The target is a cyclic nucleotide-binding domain-containing protein from Alphaproteobacteria.

Target sequence: MDRKTLLKKVDEVDFFNEFSSEERAWFCDNKMFCSYEDGKKIIVEGAQDRTFYVVIDGTVTVTKNSVPNEVLAHLGPGAVFGEIAHFARQQRATNVLAQGKVLVFRLEHDLFKKLPADVKLKINHQAMAVLMHRLESKKNERK

Starting binder: SSPYEDYLYKKTIKVLGPIAYEAADEQATKDEVVRLLKELDKIDAKDAAPILDQIGAILAKELGY

Backbone model:
Amino acid sequence: MDRKTLLKKVDEVDFFNEFSSEERAWFCDNKMFCSYEDGKKIIVEGAQDRTFYVVIDGTVTVTKNSVPNEVLAHLGPGAVFGEIAHFARQQRATNVLAQGKVLVFRLEHDLFKKLPADVKLKINHQAMAVLMHRLESKKNERK
Amino acid sequence: SSPYEDYLYKKTIKVLGPIAYEAADEQATKDEVVRLLKELDKIDAKDAAPILDQIGAILAKELGY
């Protein structure tokens, strides 16, 4: 995917709204976006890694080994996943798989630690906002 | 850990703890979050990582992907 097309897709994803055009271009130029082919496991249940992701284009599915025939969620552009392992040391609670070709923002923990402090704060603020939105969705479903 | 990292642990727990409390379906889980937040008030920021990990486990169960 060329740089212009990538940046246009990034502009449509709310996770990046607090980042400047310059910061978004920097993420693009530093290879923080990657593709997965259909059926690839992006997150493996039980793994210990802390990488966190934002769907830019395509769809991922969420599964759990205890109920292997059940798709727990379909996540499209703008969805964030793996964000809890970013904050806290966790075993991955689910599998996340590409459904077709998927483009993601991928933030490895070692890379996060090297980012400027203001960029780290923006990333953490957005990841916390995702959890708040997910909580509100859960509360609305309870009603 | 650095002083910046220590500050982030406490700040993070103070945001994520209430989220975990509200997300929990079971009262026992809510009570455990309250216990963890009270423990946080008694310890130094540099020692907060195990509390964050326990809050994270609750969040992963209740809201995680």
């Amino acid at each position: 995917m060329d740089r212009k097309t990538l940046l246009k897709k990034v502009d449509e994803v709310d996770f990046f709204n607090e980042f400047s055009s310059e910061e978004r271009a920097w993420f693009c130029d530093n290879k923080m976006f990657c593709s997965y082919e259909d059926g690839k496991k992006i997150i493996v249940e039980g793994a210990q890694d802390r990488t966190f992701y934002v769907v830019i284009d395509g769809t991922v599915t969420v599964t759990k080994n205890s109920v292997p025939n059940e798709v727990l969620a379909h996540l499209g552009p703008g969805a964030v996943f793996g964000e809890i392992a970013h904050f806290a040391r966790q075993q991955r609670a689910t599998n996340v798989l590409a459904q077709g070709k998927v483009l993601v923002f991928r933030l490895e923990h070692d890379l996060f630690k090297k980012l400027p402090a203001d960029v780290k704060l923006k990333i953490n603020h957005q990841a916390m906002a995702v959890l708040m939105h997910r909580l509100e969705s859960k509360k609305n479903e309870r009603k | 850990s650095s002083p910046y990292e220590d500050y982030l642990y406490k700040k993070t727990i103070k945001v994520l703890g209430p989220i975990a409390y509200e997300a929990a379906d079971e009262q026992a889980t809510k009570d455990e979050v309250v216990r963890l937040l009270k423990e946080l008030d008694k310890i130094d920021a540099k020692d907060a990582a195990p509390i964050l990990d326990q809050i994270g486990a609750i969040l992963a169960k209740e809201l995680g992907y």

Nothing here rests on binding measurements; every structure and outcome is a prediction.

## Variant 1

D25Y, A57Y and G64Y add tyrosines to the binder. Asp25 forms salt bridges with target Lys138 and Arg142, the Ala57 backbone hydrogen-bonds to target Gln90, and Gly64 grazes target Ile84 and Arg134.

Predicted affinity decreases sharply, so the starting binder stays. Tyr64 gains a hydrogen bond to target Glu83, but Tyr25 only rests against Arg142 and Tyr57 has no steady partner. The lost polar contacts may outweigh the new ones.

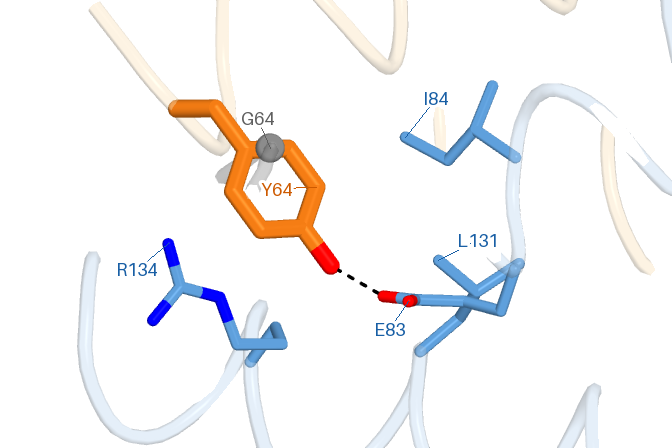
G64Y near target Glu83, Ile84 and Arg134, with the old side chain gray, the new one orange and target residues blue. In every panel, a dashed line is a polar contact in that particular model; the text counts only contacts that most of the models share.

## Variant 2

L63I, G64F and Y65W rebuild the binder's tail. On either side of Gly64, Leu63 lies against target Arg134, Leu135 and Lys138, and Tyr65 against target Val62, Leu75 and Arg134.

The result is a large predicted loss. Ile63 keeps only Leu135, Phe64 hardly engages, and Trp65 meets target Val62 and Ala73. The reshaped tail seems to lose its hold on Arg134.

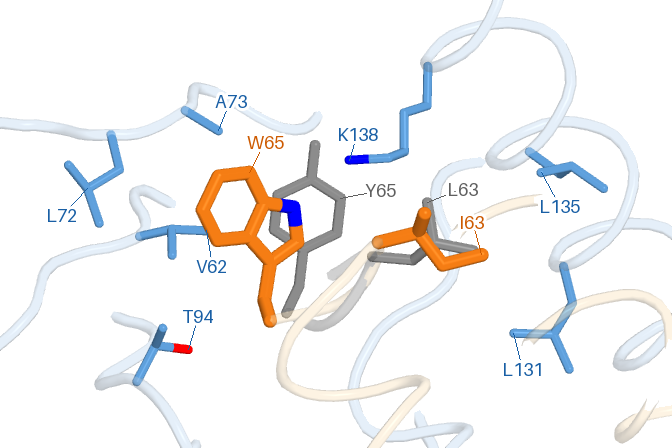
Y65W and L63I near target Val62, Ala73 and Leu135.

## Variant 3

L52Y, G56P and E62D fall in the binder's third helix. Leu52 contacts target Phe87 and Ala88, Gly56 skims target Ile84, Ala88 and Gln90, and Glu62 pairs with target Lys138.

The set is expected to hurt badly, and no reliable bound arrangement emerges. Proline may distort the helix, though its effect is not isolated.

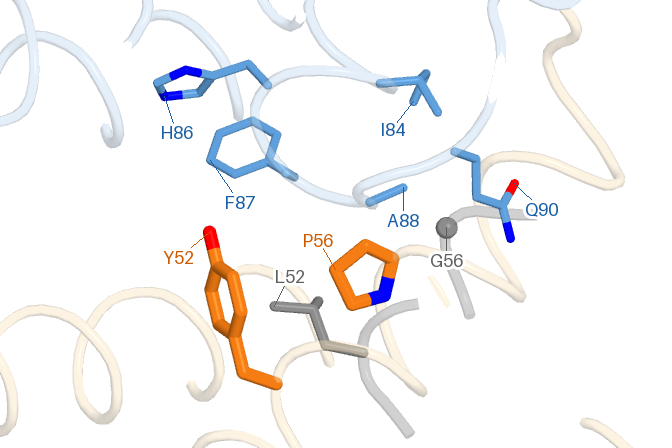
L52Y and G56P near target Ile84, Phe87 and Ala88.

## Variant 4

The binder receives Y4I, I19E and Y65L. Tyr4 brushes target Ala117, Ile19 sits on target Met132 and Leu135, and Tyr65 fits against target Val62, Leu75 and Arg134.

This is predicted to be severely damaging, with the binder's placement uncertain. A charge facing nonpolar residues and the missing terminal ring are both plausible causes.

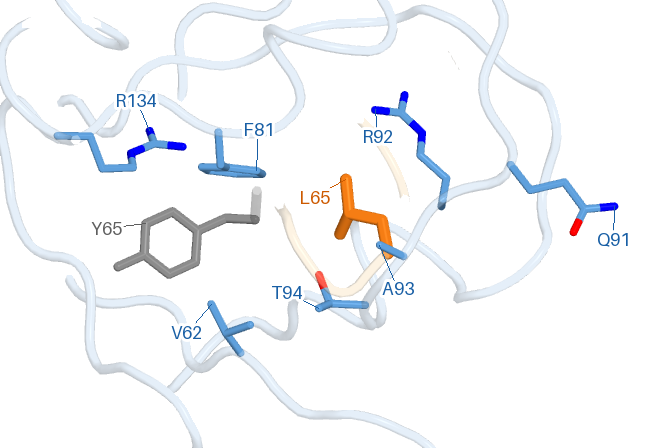
Y65L, laid onto the earlier design's pose, near target Val62, Thr94 and Arg134.

## Variant 5

E22H, L63M and Y65D alter the tail's packing around target Arg134, along with binder Glu22, which touches target Leu135 and bonds through its backbone to target Arg142.

Predicted affinity decreases greatly. His22 and Met63 keep Leu135, and Asp65 forms a salt bridge with target Arg92 but lies near target Glu83. That repulsion and the lost aromatic packing probably cost more than the bridge returns.

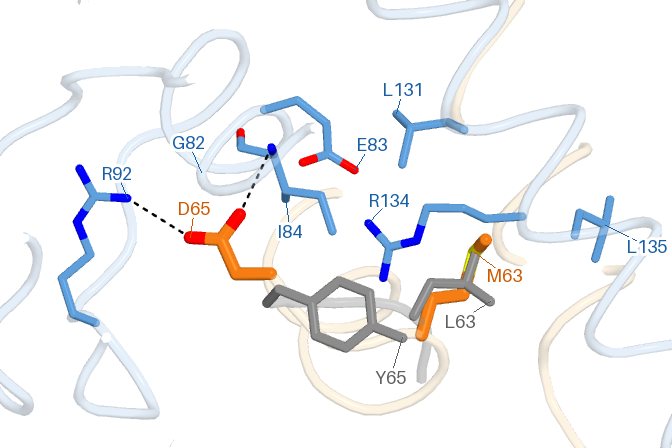
Y65D and L63M near target Glu83, Arg92, Arg134 and Leu135.

## Variant 6

T12I, A60Q and Y65K replace the binder's Thr12, lying on target Phe87 and Met128, its Ala60, on target Ile84, and its terminal ring, beside target Leu75.

A large predicted loss follows, without a dependable model of the complex. Every variant lacking Tyr65 fares poorly, which suggests that it matters, although it never changes alone.

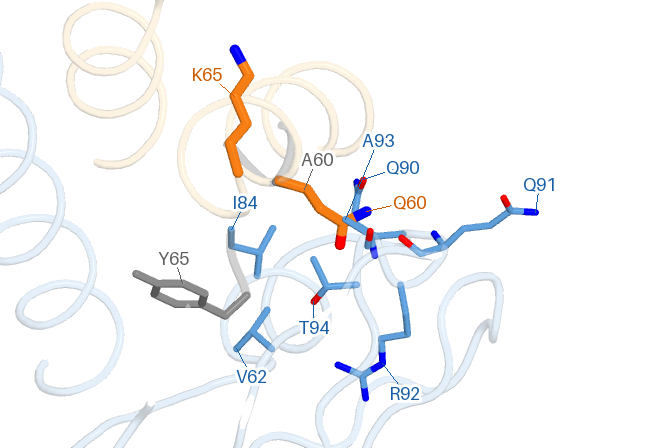
Y65K and A60Q, laid onto the earlier design's pose, near target Val62, Ile84 and Arg92.

## Variant 7

D53I, E62A and L63I make the third helix less acidic. Binder Asp53 hydrogen-bonds to the backbone of target Arg89, while binder Glu62 and Leu63 both engage target Lys138.

These are expected to hurt greatly, leaving the start as the best design so far. The binder cannot be placed with confidence, perhaps because polar anchors disappear from both ends of the helix.

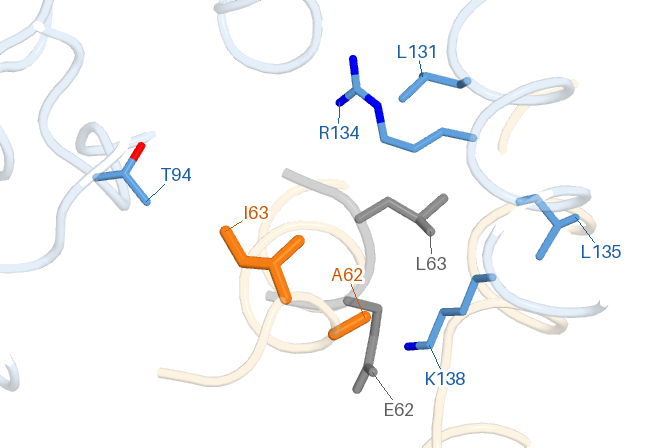
L63I and E62A, laid onto the earlier design's pose, near target Arg134, Leu135 and Lys138.

## Variant 8

The replacements are T29D, A49Q and A60Q. Binder Thr29 and Ala49 have no lasting target contact, and Ala60 touches target Ile84.

Predicted affinity increases, and all three are carried forward. Gln49 lies along target Arg89 and hydrogen-bonds to the backbone of target Phe87. Gln60 keeps Ile84 and adds target Ala93, while Asp29 stays unengaged. The glutamines' longer reach likely outweighs contacts lost elsewhere, including binder Thr12's with target Met128. A60Q also appears in variant 6, so the other replacements may explain that loss.

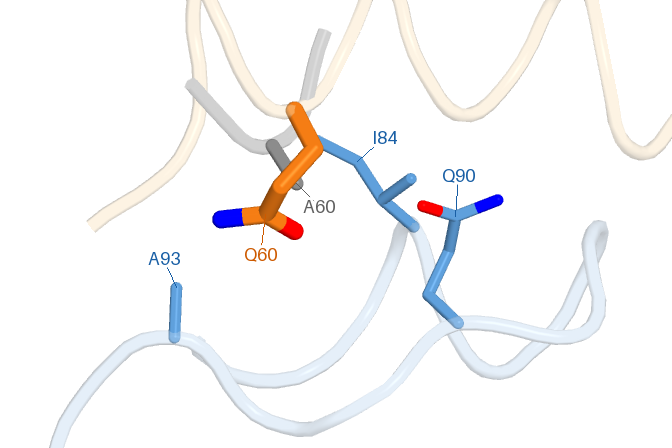
A60Q near target Ile84, Gln90 and Ala93.

## Variant 9

L16M, Q60R and L63I are made on this new design. Binder Leu16 contacts target Phe87 and Met128, Gln60 target Ile84 and Ala93, and Leu63 target Arg134, Leu135 and Lys138.

The predicted loss is large. Met16 keeps its partners, Arg60 adds hydrogen bonds to target Gln90 and Gln91, and Ile63 trades Leu135 for target Leu131. The contacts do not readily explain the drop.

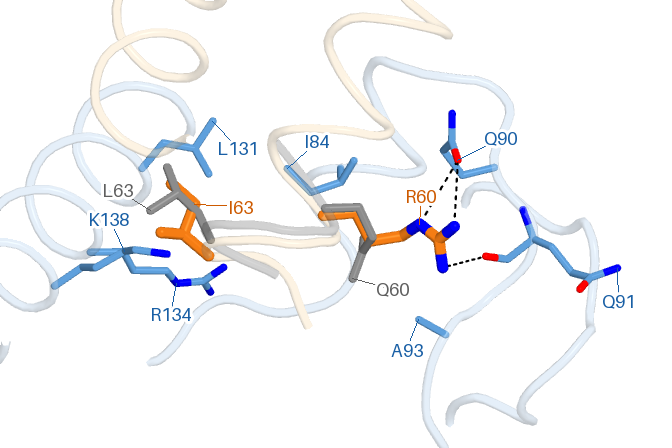
L63I and Q60R near target Gln90, Gln91, Leu131 and Arg134.

## Variant 10

E22D, G56A and Q60L change binder Glu22 beside target Leu135, Gly56 close to target Ala88, and Gln60 on target Ile84 and Ala93.

They are predicted to be highly damaging, and no trustworthy pose results. Even a methyl group at position 56 might crowd the target, but there are no contacts to test that idea.

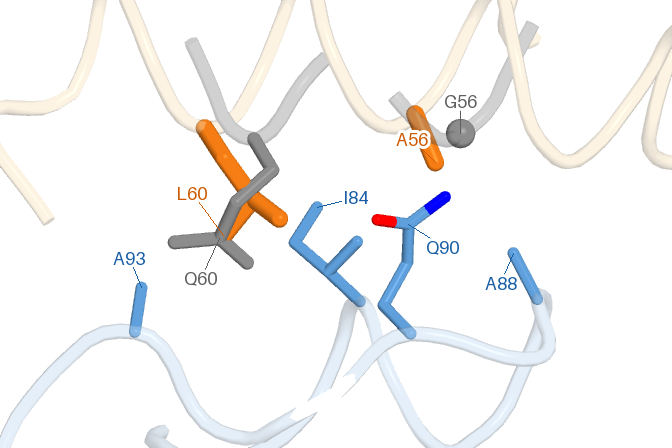
Q60L and G56A near target Ile84, Ala88, Gln90 and Ala93.

## Variant 11

E22R, L52I and L63M affect binder Glu22 and Leu63, which share target Leu135, and Leu52, which covers target Phe87 and Ala88.

Predicted affinity decreases steeply. Arg22 pairs with target Glu136 but approaches the positive target Lys139. Binder Ile52 and Thr12 lose Phe87, and Met63 and Asp25 lose target Lys138. Poorer engagement of Phe87 and Lys138 is a likely cause.

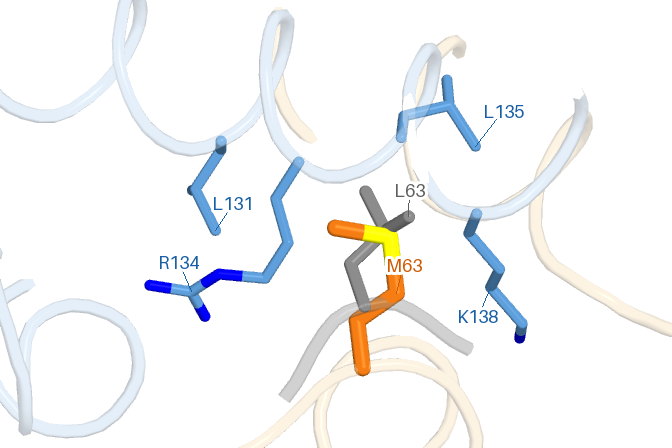
L63M near target Leu131, Arg134, Leu135 and Lys138.

## Variant 12

The binder takes E22I, G56H and L59I. Glu22 leans on target Leu135, and Leu59 on target Ile84, which Gly56 only grazes.

The combination is expected to hurt severely, and the binding mode is unresolved. Histidine may be too bulky where glycine lets the helix approach closely.

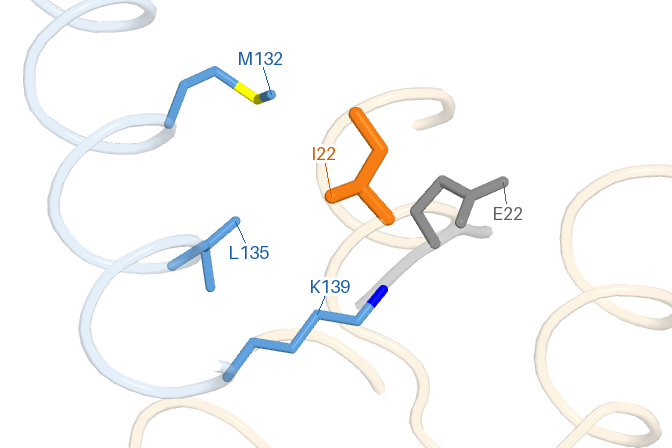
E22I near target Met132, Leu135 and Lys139.

## Variant 13

With L8Q, Y9F and L52M, the affected binder residues are Leu8, lightly touching target Leu121, Tyr9, without a steady partner, and Leu52, on target Phe87 and Ala88.

This is a predicted gain, and all three join the best design so far. Contacts at these positions are unchanged, though binder Thr12 regains target Met128. Flexible methionine may settle better against Phe87, which isoleucine fails to hold, but no single replacement can take the credit.

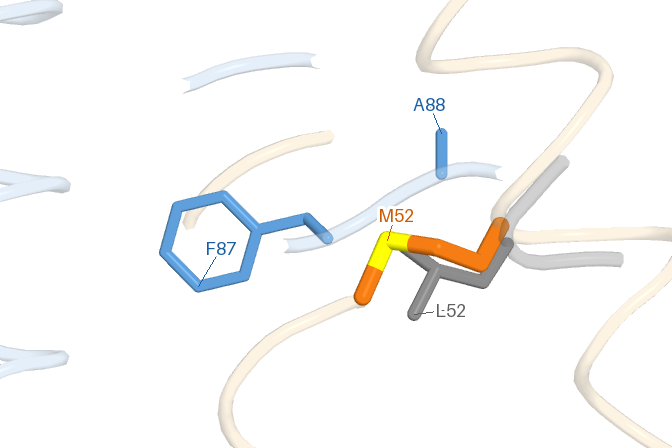
L52M near target Phe87 and Ala88.

## Variant 14

I19F, Q49L and E62Q come together. Binder Ile19 nestles among target Leu131, Met132 and Leu135, Gln49 bonds to the backbone of target Phe87, and Glu62 pairs with target Lys138.

Predicted affinity decreases markedly. Phe19 keeps the same neighbours, but the hydrogen bond at 49 and the salt bridge at 62 vanish, as do some backbone bonds from binder residues 22 to 24. These polar losses may account for the large drop.

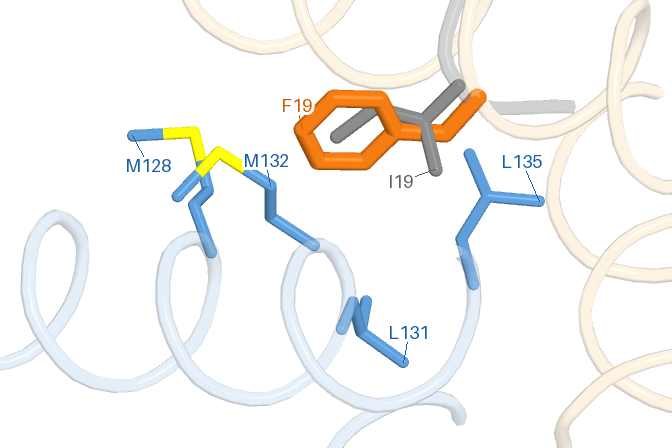
I19F near target Met128, Leu131, Met132 and Leu135.

## Variant 15

E22Y, A23S and P50D replace binder Glu22 and Ala23, whose backbones bond to target Arg142, and Pro50, which scarcely reaches target Arg89.

The outcome is a heavy predicted loss with no convincing docked position. The end of the first helix may be disturbed, but the cause remains open.

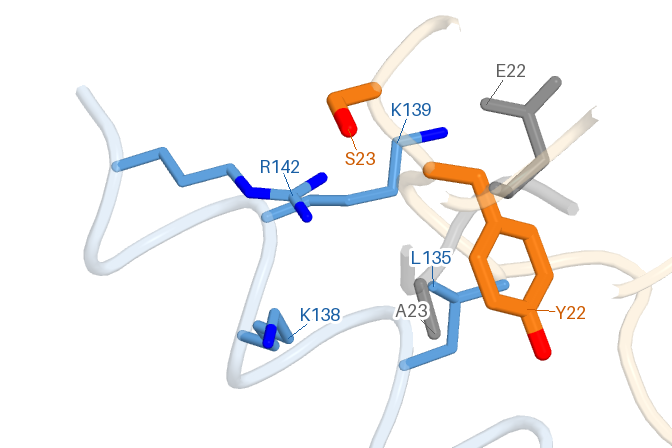
E22Y and A23S, laid onto the earlier design's pose, near target Leu135, Lys138 and Arg142.

## Variant 16

E22K, G56A and E62K reverse the charges of binder Glu22, by target Leu135, and Glu62, paired with target Lys138, and enlarge Gly56 near target Gln90.

This is predicted to be very damaging. Ala56 touches Gln90, Lys62 sits near target Arg142, and binder Ala23 and Ala24 lose their backbone bonds to the target. Repulsion from this positively charged target helix is a reasonable explanation.

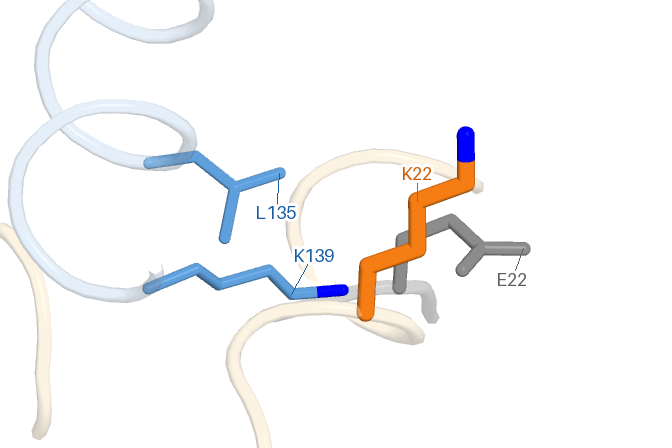
E22K near target Leu135 and Lys139.

## Variant 17

E5G, I19V and E22K lie in the binder's first helix. Glu5 forms a salt bridge with target Lys120, Ile19 spans target Leu131, Met132 and Leu135, and Glu22 also meets Leu135.

Predicted affinity decreases, though less steeply than in variant 16. The bridge is gone, and Val19 and Lys22 touch only Leu135, so lost pairing and thinner packing probably contribute. The milder result suggests that E22K alone does not explain the previous loss.

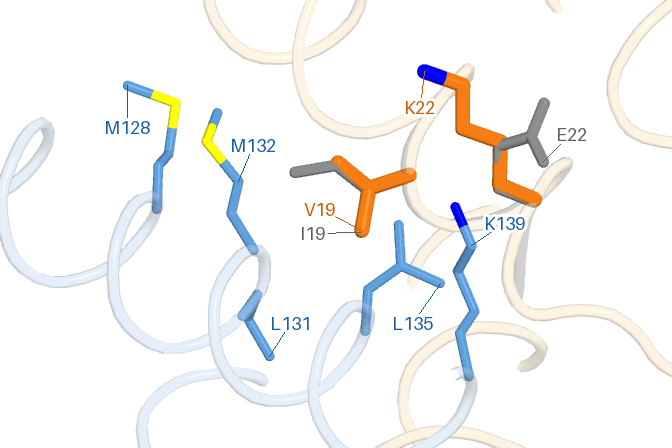
I19V and E22K near target Leu131, Met132, Leu135 and Lys139.

## Variant 18

T12Q, A23V and Q49D change binder Thr12 and Gln49, both engaging target Phe87, and Ala23, backbone-bonded to target Lys138 and Arg142.

The set is expected to hurt and is not kept. Val23 adds packing against target Leu135 and Lys138, but Gln12 and Asp49 both lose Phe87, which may matter more.

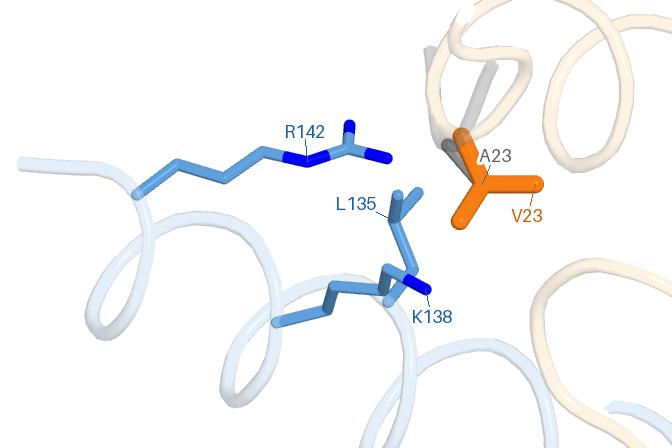
A23V near target Leu135, Lys138 and Arg142.

## What the target favors

The best design overall is variant 13, carrying L8Q, Y9F, T29D, A49Q, L52M and A60Q, with a large predicted gain over the start.

Final binder: SSPYEDYQFKKTIKVLGPIAYEAADEQADKDEVVRLLKELDKIDAKDAQPIMDQIGAILQKELGY

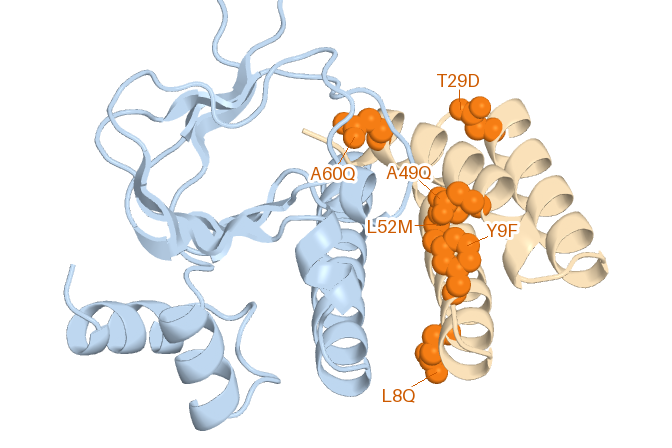
The final complex, with the target pale blue, the binder pale orange and side chains that differ from the start as orange spheres.

Because replacements always come in groups, preferences at single positions are inferences. The predictions favor a largely nonpolar centre: binder Thr12, Leu16 and Met52 around target Phe87, Val15 on target Met128, Leu59 on target Ile84, and Ile19 across target Leu131, Met132 and Leu135. In the binder's tail they favor Leu63 and Tyr65, both against target Arg134.

Around that centre, they favor long, neutral glutamines at binder positions 49 and 60, and acids facing the target's positive charges: Glu5 for Lys120, Asp25 for Lys138 and Arg142, Asp53 for Arg89, and Glu62 for Lys138. Binder residues 22 to 24 supply backbone bonds to target Arg142.

The predictions argue against enlarging binder Gly56, replacing Leu63 or Tyr65, removing or reversing those acids, and giving up contact with target Phe87, even in exchange for new contacts elsewhere.